# Swap by swap: a minibinder against TFB5

The target was general transcription and DNA repair factor IIH subunit TFB5 from Ostreococcus.

Target sequence, possibly one domain of the protein: MVSAVHGVMITADVPIKQYILHLNDVAPAERKFVVVDLDARRVLVQPDAVDAIHREIEAFQQSTQYVAPLASAKP

Starting minibinder: SEEEVEKAVRKAFPNFDPDIARAALKAILFLFKKNGGQDAIIPLEVIDLETRTTITVEFVVEVDDNGNPSLRPLSMTVTRPNQ

This is the structural model for those sequences.
């Protein structure tokens, strides 16, 4: 019988990739989801974490969009 | 077999980014070892958040009599954000 092993590699720009690593770093051991840090823009994650990662990324980007205009208002 | 993985990934990403192929190979080899280093089918889902493209490539990893793994692509599906 041939086993099957599913993997998800996420490619993102450097700040988003670092945010994903941060989420993993602060997660408790039983909730770690990063399997391998592949390179500056890529990370292998557990497949069951993909939906949560998408939600966290979407929320992060929308939050920084509103905050960033206020911060970028300086000269 | 590294060349075969790169070839399969390049068909899915026409811009010839060797960093993607190298990263995919690392991921496949890690999953292979995590699964005990035996024959396996490895569906690798590649999600690119910048282009909003998802590529699913199924790889077959087979171990020869010398213990050397070989990889070959079995199938490929590309999903674009135009849907």
């Amino acid at each position: 019988m041939v086993s099957a092993v599913h993997g998800v590699m996420i490619t993102a720009d450097v700040p988003i990739k670092q945010y994903i690593l941060h989420l993993n770093d602060v997660a408790p051991a039983e909730r770690k989801f990063v399997v391998v840090d592949l390179d500056a823009r890529r990370v292998l994650v557990q497949p069951d974490a993909v939906d949560a990662i998408h939600r966290e990324i979407e929320a992060f980007q929308q939050s920084t969009q509103y905050v960033a205009p206020l911060a970028s208002a300086k000269p | 077999s590294e060349e075969e993985v790169e070839k399969a990934v390049r068909k899915a990403f026409p811009n010839f980014d060797p960093d993607i192929a190298r990263a995919a190979l690392k991921a496949i080899l890690f999953l292979f070892k995590k699964n005990g280093g035996q024959d396996a089918i490895i569906p690798l889902e590649v999600i690119d958040l910048e282009t909003r493209t998802t590529i699913t490539v199924e790889f077959v990893v087979e171990v020869d009599d010398n213990g050397n793994p070989s990889l070959r692509p079995l199938s490929m599906t590309v999903t674009r954000p135009n849907q």

All structures and effects on binding described here were predicted by computer, and none was measured.

## 1. D39Q+I42D+I47L

On the binder's first strand, Ile47 lay against target Val8 and Val50 and made backbone hydrogen bonds with Met9 and Thr11. Binder Ile42, on the same strand, only grazed target Val5, as the binder's loop residue Asp39 did target Val2 and Ser3.

This design ranked far lower than the start, which remained the incumbent. No reliable complex emerged, so there were no new contacts to inspect. Both isoleucine swaps removed a beta-branched side chain, a shape that favors strands, and I42D also added a charge. A destabilized strand was therefore one plausible cause.

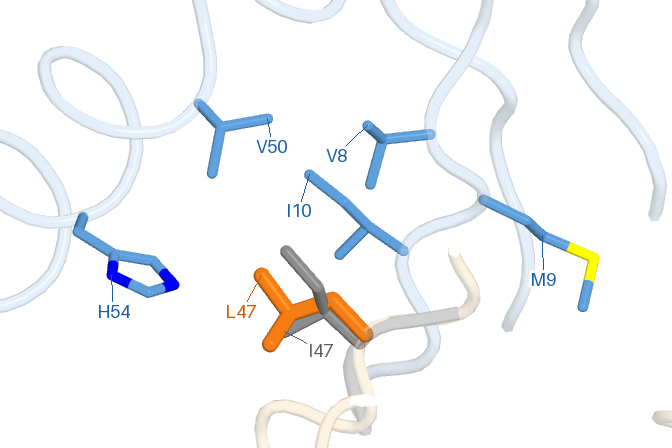
I47L with target Val8, Met9, Ile10, Val50 and His54, showing the old side chain in gray, the new one in orange and the target's residues in blue. In every panel, a dashed line is a polar contact in that particular model; the discussion ignores those that don't recur across predictions.

## 2. D19E+A23K+L44Y

Ala23, on the binder's second helix, nestled among target Met9, Leu38 and Arg42. A turn earlier, Asp19 brushed target Asp39 and Arg42, while Leu44 on the binder's strand covered target Gly7.

Computed binding went down sharply, and the binder could not be placed with confidence. A long, charged lysine may not have fitted where alanine's methyl group sat, although the bulkier tyrosine could also have pushed the chains apart.

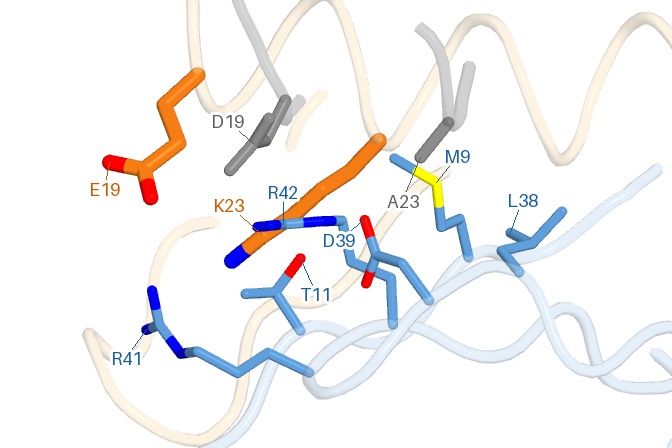
A23K and D19E laid onto the incumbent's pose, near target Met9, Leu38, Asp39 and Arg42.

## 3. I20Y+N35S+L49H

Binder loop residue Leu49 rested on target Ile10 and Ala12 and paired its backbone with Thr11. On the binder's helix, Ile20 touched target Arg42, and Asn35 hydrogen-bonded to target Ser3 while leaning on Val5.

The result was a large predicted loss. His49 kept the backbone pairing but let go of target Ile10, Ser35 lacked the bond to target Ser3, and binder Leu44 left target Gly7. Tyr20 additionally reached target Met9 and Thr11, binder Ile47 met target His54, and binder Arg52 formed a salt bridge with target Glu58. These additions apparently counted for less than what was given up.

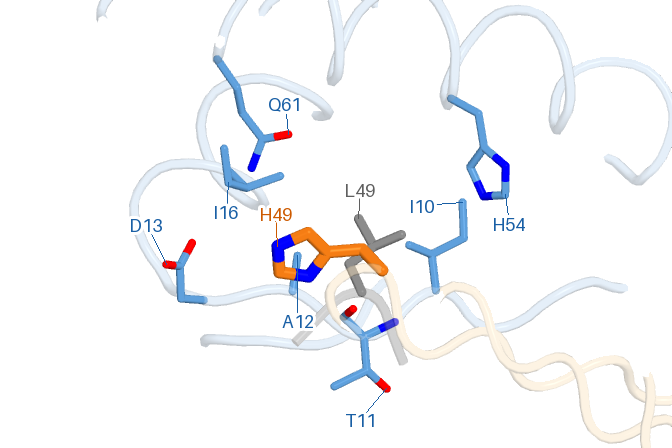
L49H among target residues including Ile10, Thr11, Ala12 and Ile16.

## 4. F30T

The ring of Phe30, on the binder's helix, lay across target Val35 and Val36. With threonine there, predicted binding was essentially unchanged, and the swap was not kept.

Thr30 reached only target Val36, while binder Lys26 gained a hydrogen bond to the backbone of target Asp37. Either the ring contributed little or the new bond made up for it.

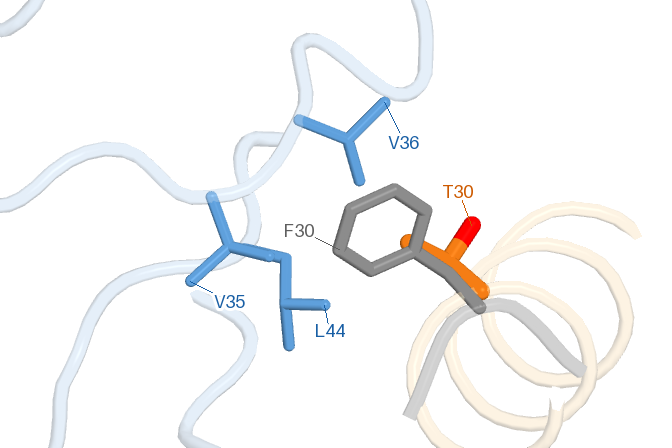
F30T beside target Val35, Val36 and Leu44.

## 5. D17P+I20H+E50V

Binder Ile20 leaned on target Arg42, which the binder's loop residue Asp17 only skimmed. Glu50, in the loop after the binder's strand, touched target Asp13 and hydrogen-bonded to its backbone, bringing like charges together.

The design ranked about level with the incumbent, which stayed. Pro17 had no lasting contact, His20 hydrogen-bonded to target Thr11 and Arg42, and Val50 sat against target Ala12 and Asp13. Relief from charge repulsion may have offset the loss of Glu50's hydrogen bond.

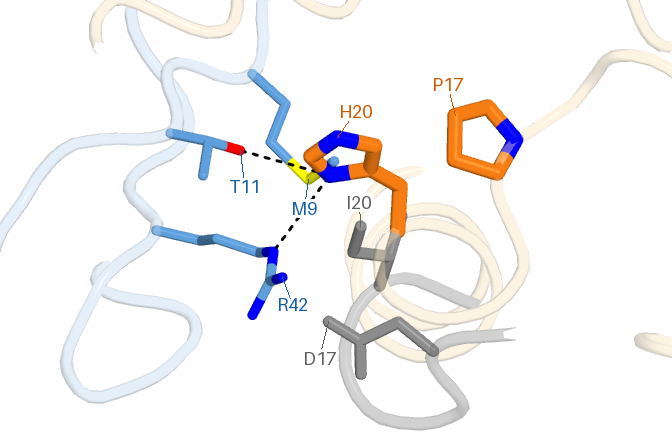
I20H and D17P with target Met9, Thr11 and Arg42.

## 6. D19E

Binder Asp19, with its glancing contacts to target Asp39 and Arg42, was lengthened by one methylene group. Computed binding hardly moved, and the start remained the incumbent.

Glu19 did form a salt bridge with target Arg42. Such pairs often earn little at the edge of an interface, where water competes for both charges, and that may have applied here.

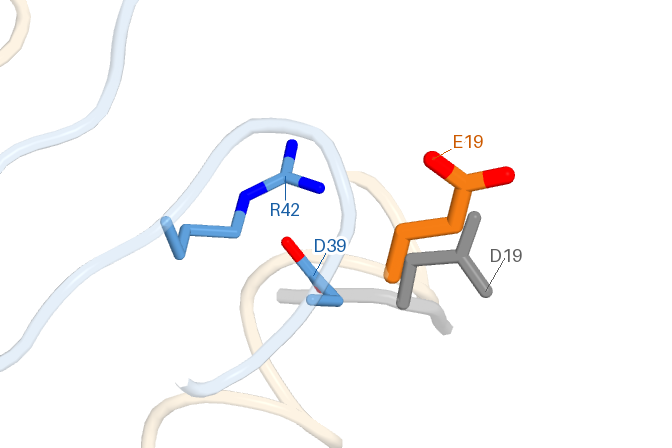
D19E next to target Asp39 and Arg42.

## 7. K26P+A27L+E45D

On the binder's helix, Lys26 lay along target Leu38 and hydrogen-bonded to its backbone, and Ala27 fitted against target Leu38 and Leu44. On the binder's strand, Glu45 touched target Val8 and paired its backbone with Gly7 and Met9.

Predicted binding was greatly reduced, with no dependable bound structure. Each swap was a suspect: proline disrupts a helix, leucine needs much more room than alanine, and aspartate is a poor strand former.

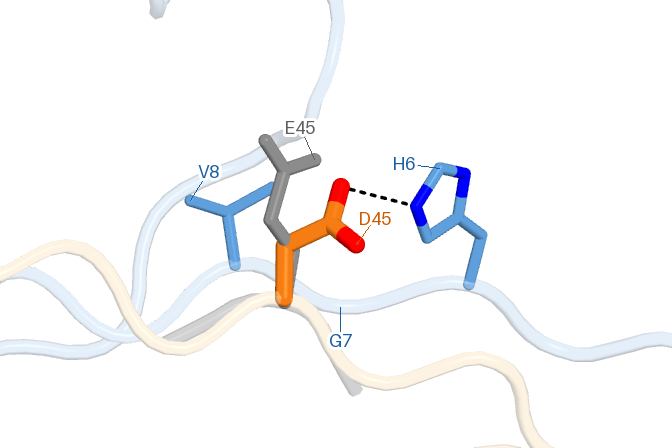
E45D alongside target His6, Gly7 and Val8.

## 8. K34A

Lys34, late in the binder's second helix, made only fleeting contact with target Val35. Trimming it brought neither a predicted gain nor a loss, so the lysine stayed. Ala34 had no persistent partner on the target, and the position seemed to contribute little.

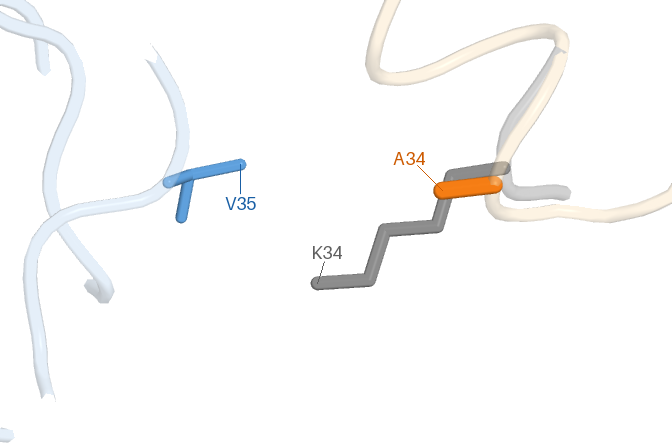
K34A near target Val35.

## 9. D19E+I20L+I47T

Binder Asp19 and Ile20 both sat by target Arg42, and binder Ile47 lay over target Val8 and Val50. The design ranked lower than the incumbent and was dropped.

Thr47 preserved the backbone pairing but lost both valines. Leu20 added target Met9, Glu19 approached the like charge of target Asp39, binder Leu31 gained target His6, and binder Leu44 lost target Gly7. Threonine is beta-branched like isoleucine but smaller and polar, so lost hydrophobic contact was a likely contributor, though I47T was never tested alone.

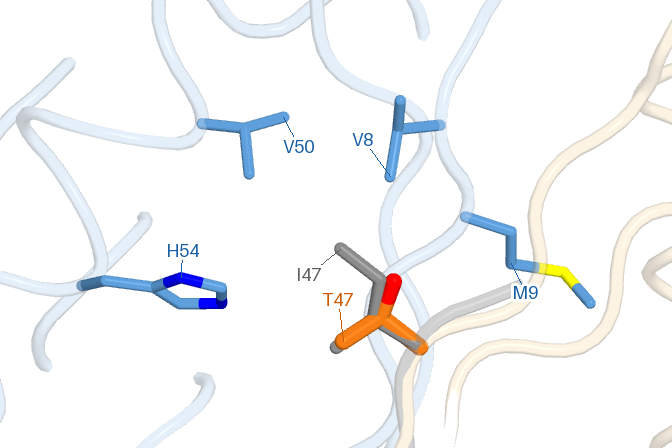
I47T with target Val8, Met9, Val50 and His54.

## 10. A23G+A24I+D48N

Binder Ala23 was tucked against target Met9, Leu38 and Arg42. Its helix neighbor Ala24 scarcely reached target Met9, and Asp48 on the binder's strand grazed target Thr11.

Predicted binding stayed about the same, as did the incumbent. Gly23 and Ile24 made only faint contacts, and binder Ala27 lost target Leu38. In exchange, Asn48 settled on target Thr11 and binder Leu44 reached target Val8. Closer contact along the strand may have balanced a looser helix.

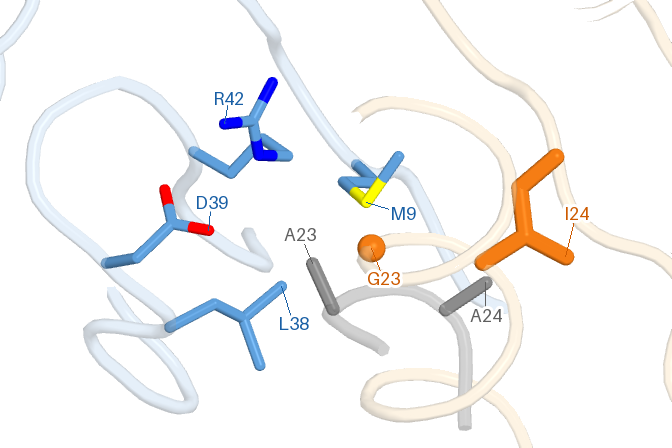
A23G and A24I facing target Met9, Leu38, Asp39 and Arg42.

## 11. E50Q

This swap neutralized binder Glu50, which hydrogen-bonded to the backbone of target Asp13 despite their shared negative charge. The design ranked alongside the incumbent without replacing it.

Gln50 still touched and hydrogen-bonded to target Asp13. Since removing the charge changed so little, the repulsion was probably a minor cost.

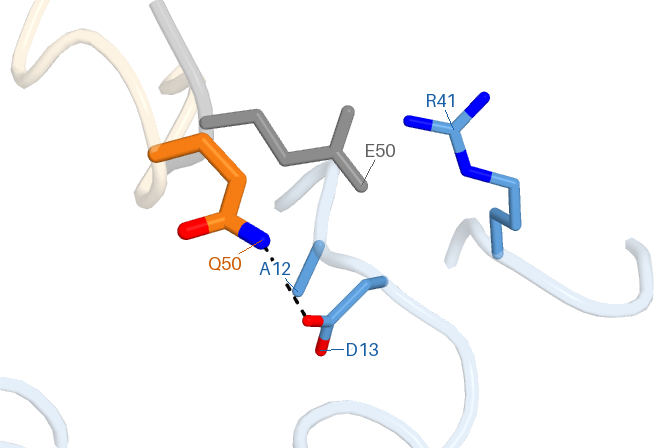
E50Q beside target Ala12, Asp13 and Arg41.

## 12. D19E+A40V+E45R

Ala40, at the start of the binder's strand, only brushed target Val2 and Ser3. Binder Glu45 paired with target Gly7 and Met9 and touched Val8, while binder Asp19 skimmed target Asp39 and Arg42.

Computed binding went up, and this design became the incumbent with all three swaps. Val40 pressed against target Ala4 and Val5, and binder Ile41 also gained Ala4. Arg45 kept glutamate's contacts, and Glu19 sat near the like-charged target Asp39.

A strand-favoring, hydrophobic valine plausibly tightened this end of the pairing. D19E had been neutral alone, but the effects of A40V and E45R could not be separated.

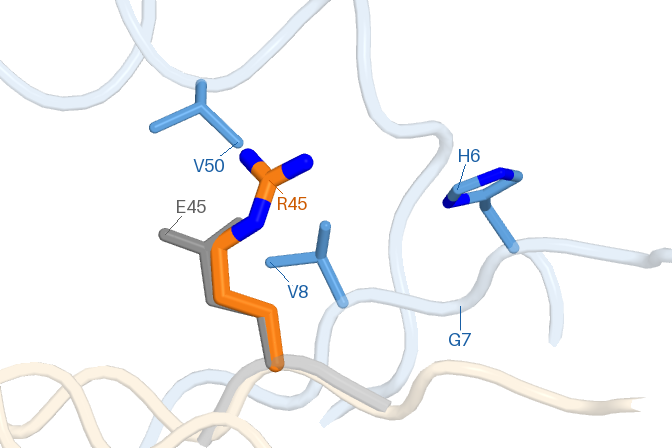
E45R with target His6, Gly7, Val8 and Val50.

## 13. I20V+R45I+L49D

In the new incumbent, Ile20 touched target Met9, Arg45 lay over target Val8, and Leu49 rested on target Ile10 and Ala12. Swapping all three produced a large predicted loss.

Val20 hardly reached the target, Ile45 kept arginine's contacts, and Asp49 lost target Ile10. Binder Pro43 and Leu44 both parted from target Gly7, although binder Ile47 gained target His54. As with histidine earlier, a polar residue at position 49 seemed a poor match for this hydrophobic spot, but the other swaps may have shared the blame.

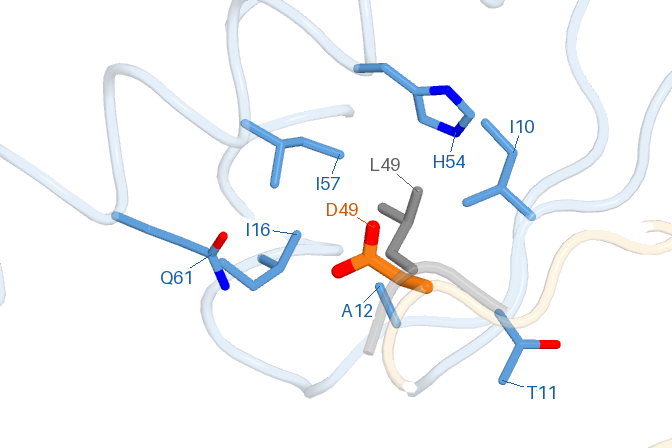
L49D among target residues including Ile10, Ala12, Ile16 and Ile57.

## 14. E19Q+V40Y+R45Y

Binder Glu19 sat near target Asp39. Along the binder's strand, Val40 contacted target Ala4 and Val5, and Arg45 contacted target Val8.

The design ranked far below the incumbent and gave no trustworthy complex. Tyrosine generally suits strands, so crowding by one or both rings seemed likelier than a backbone problem, though no contacts were available to confirm it.

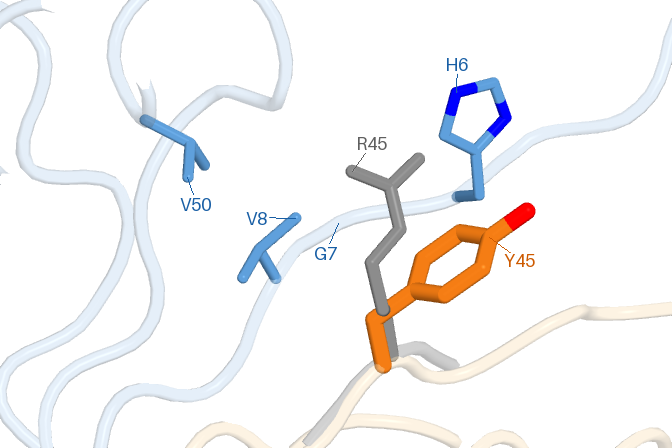
R45Y alongside target His6, Gly7, Val8 and Val50.

## 15. P14A

Pro14 lay in the loop before the binder's second helix and had no regular contact with the target. With alanine there, predicted binding was improved, and P14A joined the incumbent.

Ala14 had no regular contact either, so the contacts did not explain the result. Releasing proline's backbone constraint may have let the loop or the adjoining helix settle more favorably.

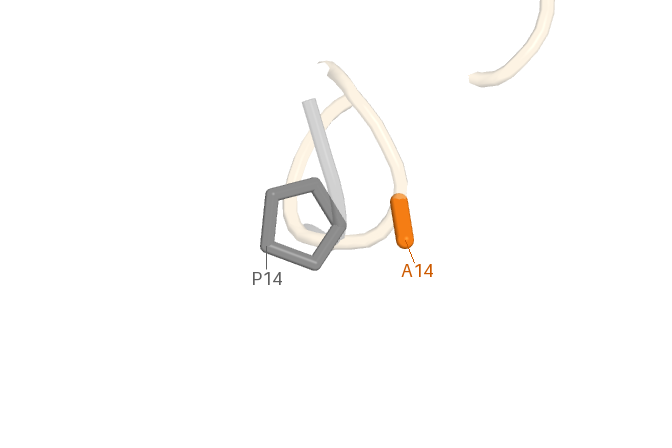
P14A, with no target residue close enough to be drawn.

## 16. P43F

Pro43, within the binder's strand, touched target His6 and made a backbone hydrogen bond with Gly7. Computed binding held roughly steady with phenylalanine, and the swap was not carried forward.

Phe43 kept those contacts, reached target Ala4 and added a backbone bond to Val5, using an amide hydrogen that proline lacks. Losing proline's rigidity may have cancelled the benefit.

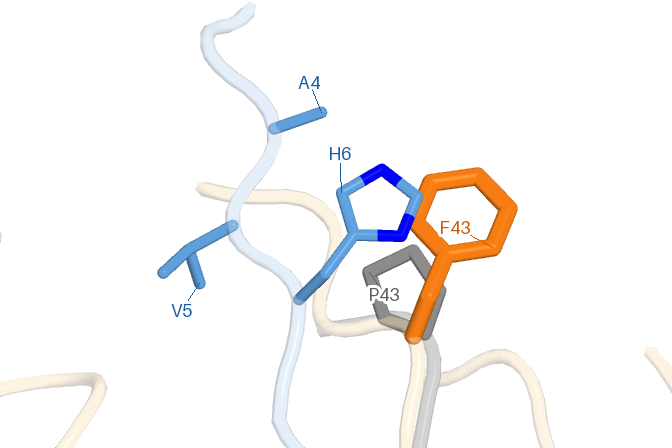
P43F beside target Ala4, Val5 and His6.

## 17. F30T+E50I+D65K

Binder Phe30 covered target Val35 and Val36. Binder Glu50 contacted target Asp13 and by now also formed a salt bridge with Arg41. Asp65, in a binder loop, had no consistent target partner.

The ranking was about even, and the incumbent stood. Thr30 again kept only target Val36, Ile50 lay against target Ala12 and Asp13, and Lys65 stayed out of contact. The hydrogen bond from binder Lys26 moved from the backbone of target Leu38 to that of Asp37. Neither the ring nor the salt bridge appeared essential.

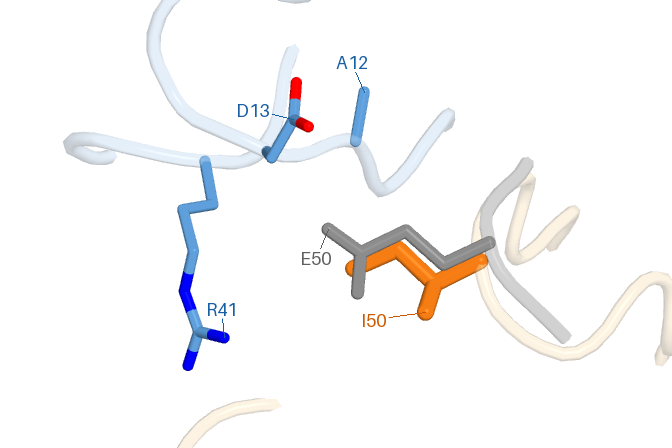
E50I with target Ala12, Asp13 and Arg41.

## 18. A27Y+L31F+N35E

These residues lined one face of the binder's helix. Ala27 met target Leu38 and Leu44, Leu31 met target Val5 and Leu44, and Asn35 hydrogen-bonded to target Ser3.

Computed binding fell steeply, and no convincing bound arrangement was found. Two aromatic rings probably overfilled a closely fitted face, consistent with the earlier design containing A27L. The new charge at position 35 could also have contributed.

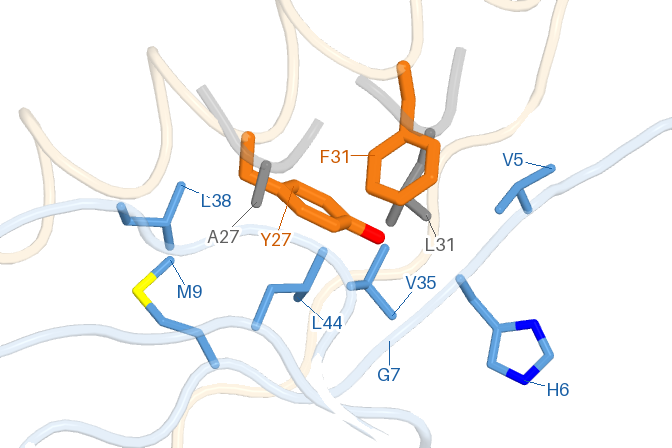
L31F and A27Y facing target residues including Val5, Met9, Leu38 and Leu44.

## 19. K34R

In the incumbent, the helix residue Lys34 had no sustained contact with the target. Arginine left predicted binding practically unchanged and was not kept.

Arg34 just grazed target Val35, and binder Glu50 lost its salt bridge with target Arg41. This again suggested that neither position 34 nor that bridge mattered much.

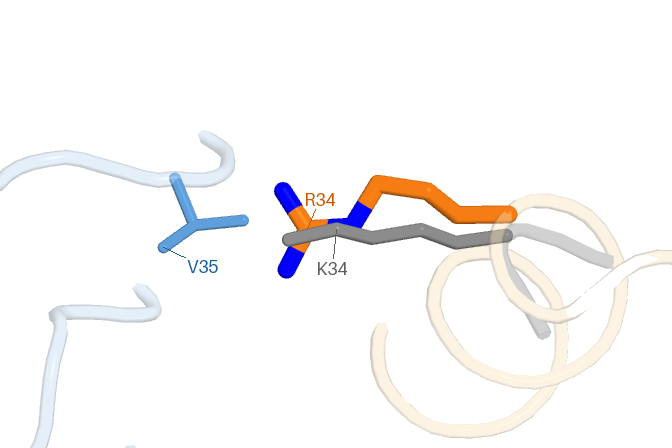
K34R near target Val35.

## The best design and what the predictions favored

The best design carried P14A+D19E+A40V+E45R. It ranked far higher than the start, and its interface was predicted with confidence.

Final sequence: SEEEVEKAVRKAFANFDPEIARAALKAILFLFKKNGGQDVIIPLRVIDLETRTTITVEFVVEVDDNGNPSLRPLSMTVTRPNQ

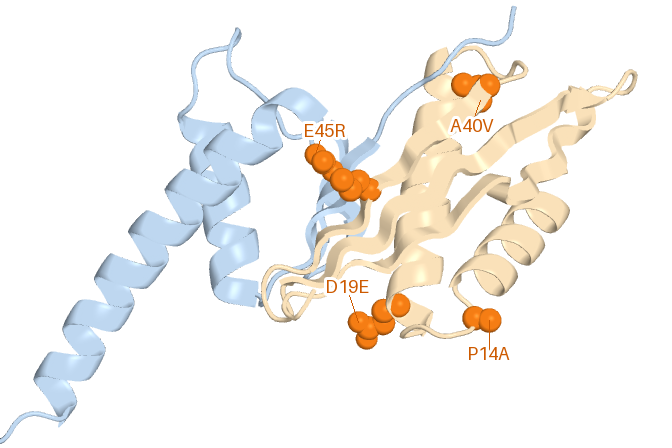
The whole final complex, with the target in pale blue, the binder in pale orange and the side chains that differ from the start as orange spheres.

The predictions favored a binder whose residues 41 to 49 paired, backbone to backbone, with the target from Ser3 to Thr11. Along and beside that stretch they preferred aliphatic side chains: Val40 against target Ala4 and Val5, Ile47 against target Val8, and Leu49 against target Ile10, Ala12 and Ile57. Arginine suited binder position 45. Away from the interface, alanine at position 14 was the only swap to give a predicted gain by itself.

The binder's second helix supplied the other contact surface. The favored pattern was small residues at 23 and 27 against target Met9, Leu38 and Leu44, followed by Leu31 on target Val5 and Asn35 bonded to target Ser3. Binder positions 19, 30, 34, 43 and 50 tolerated substitution, and an extra salt bridge or hydrogen bond there did not by itself raise computed binding.

The predicted losses all came from combined swaps, so individual blame remained uncertain. With that caveat, the predictions argued against bulky residues at binder positions 23, 27 and 31, proline within the helix, aspartate at 42 or 45, tyrosines along the pairing strand, and polar or charged replacements for Ile47 and Leu49.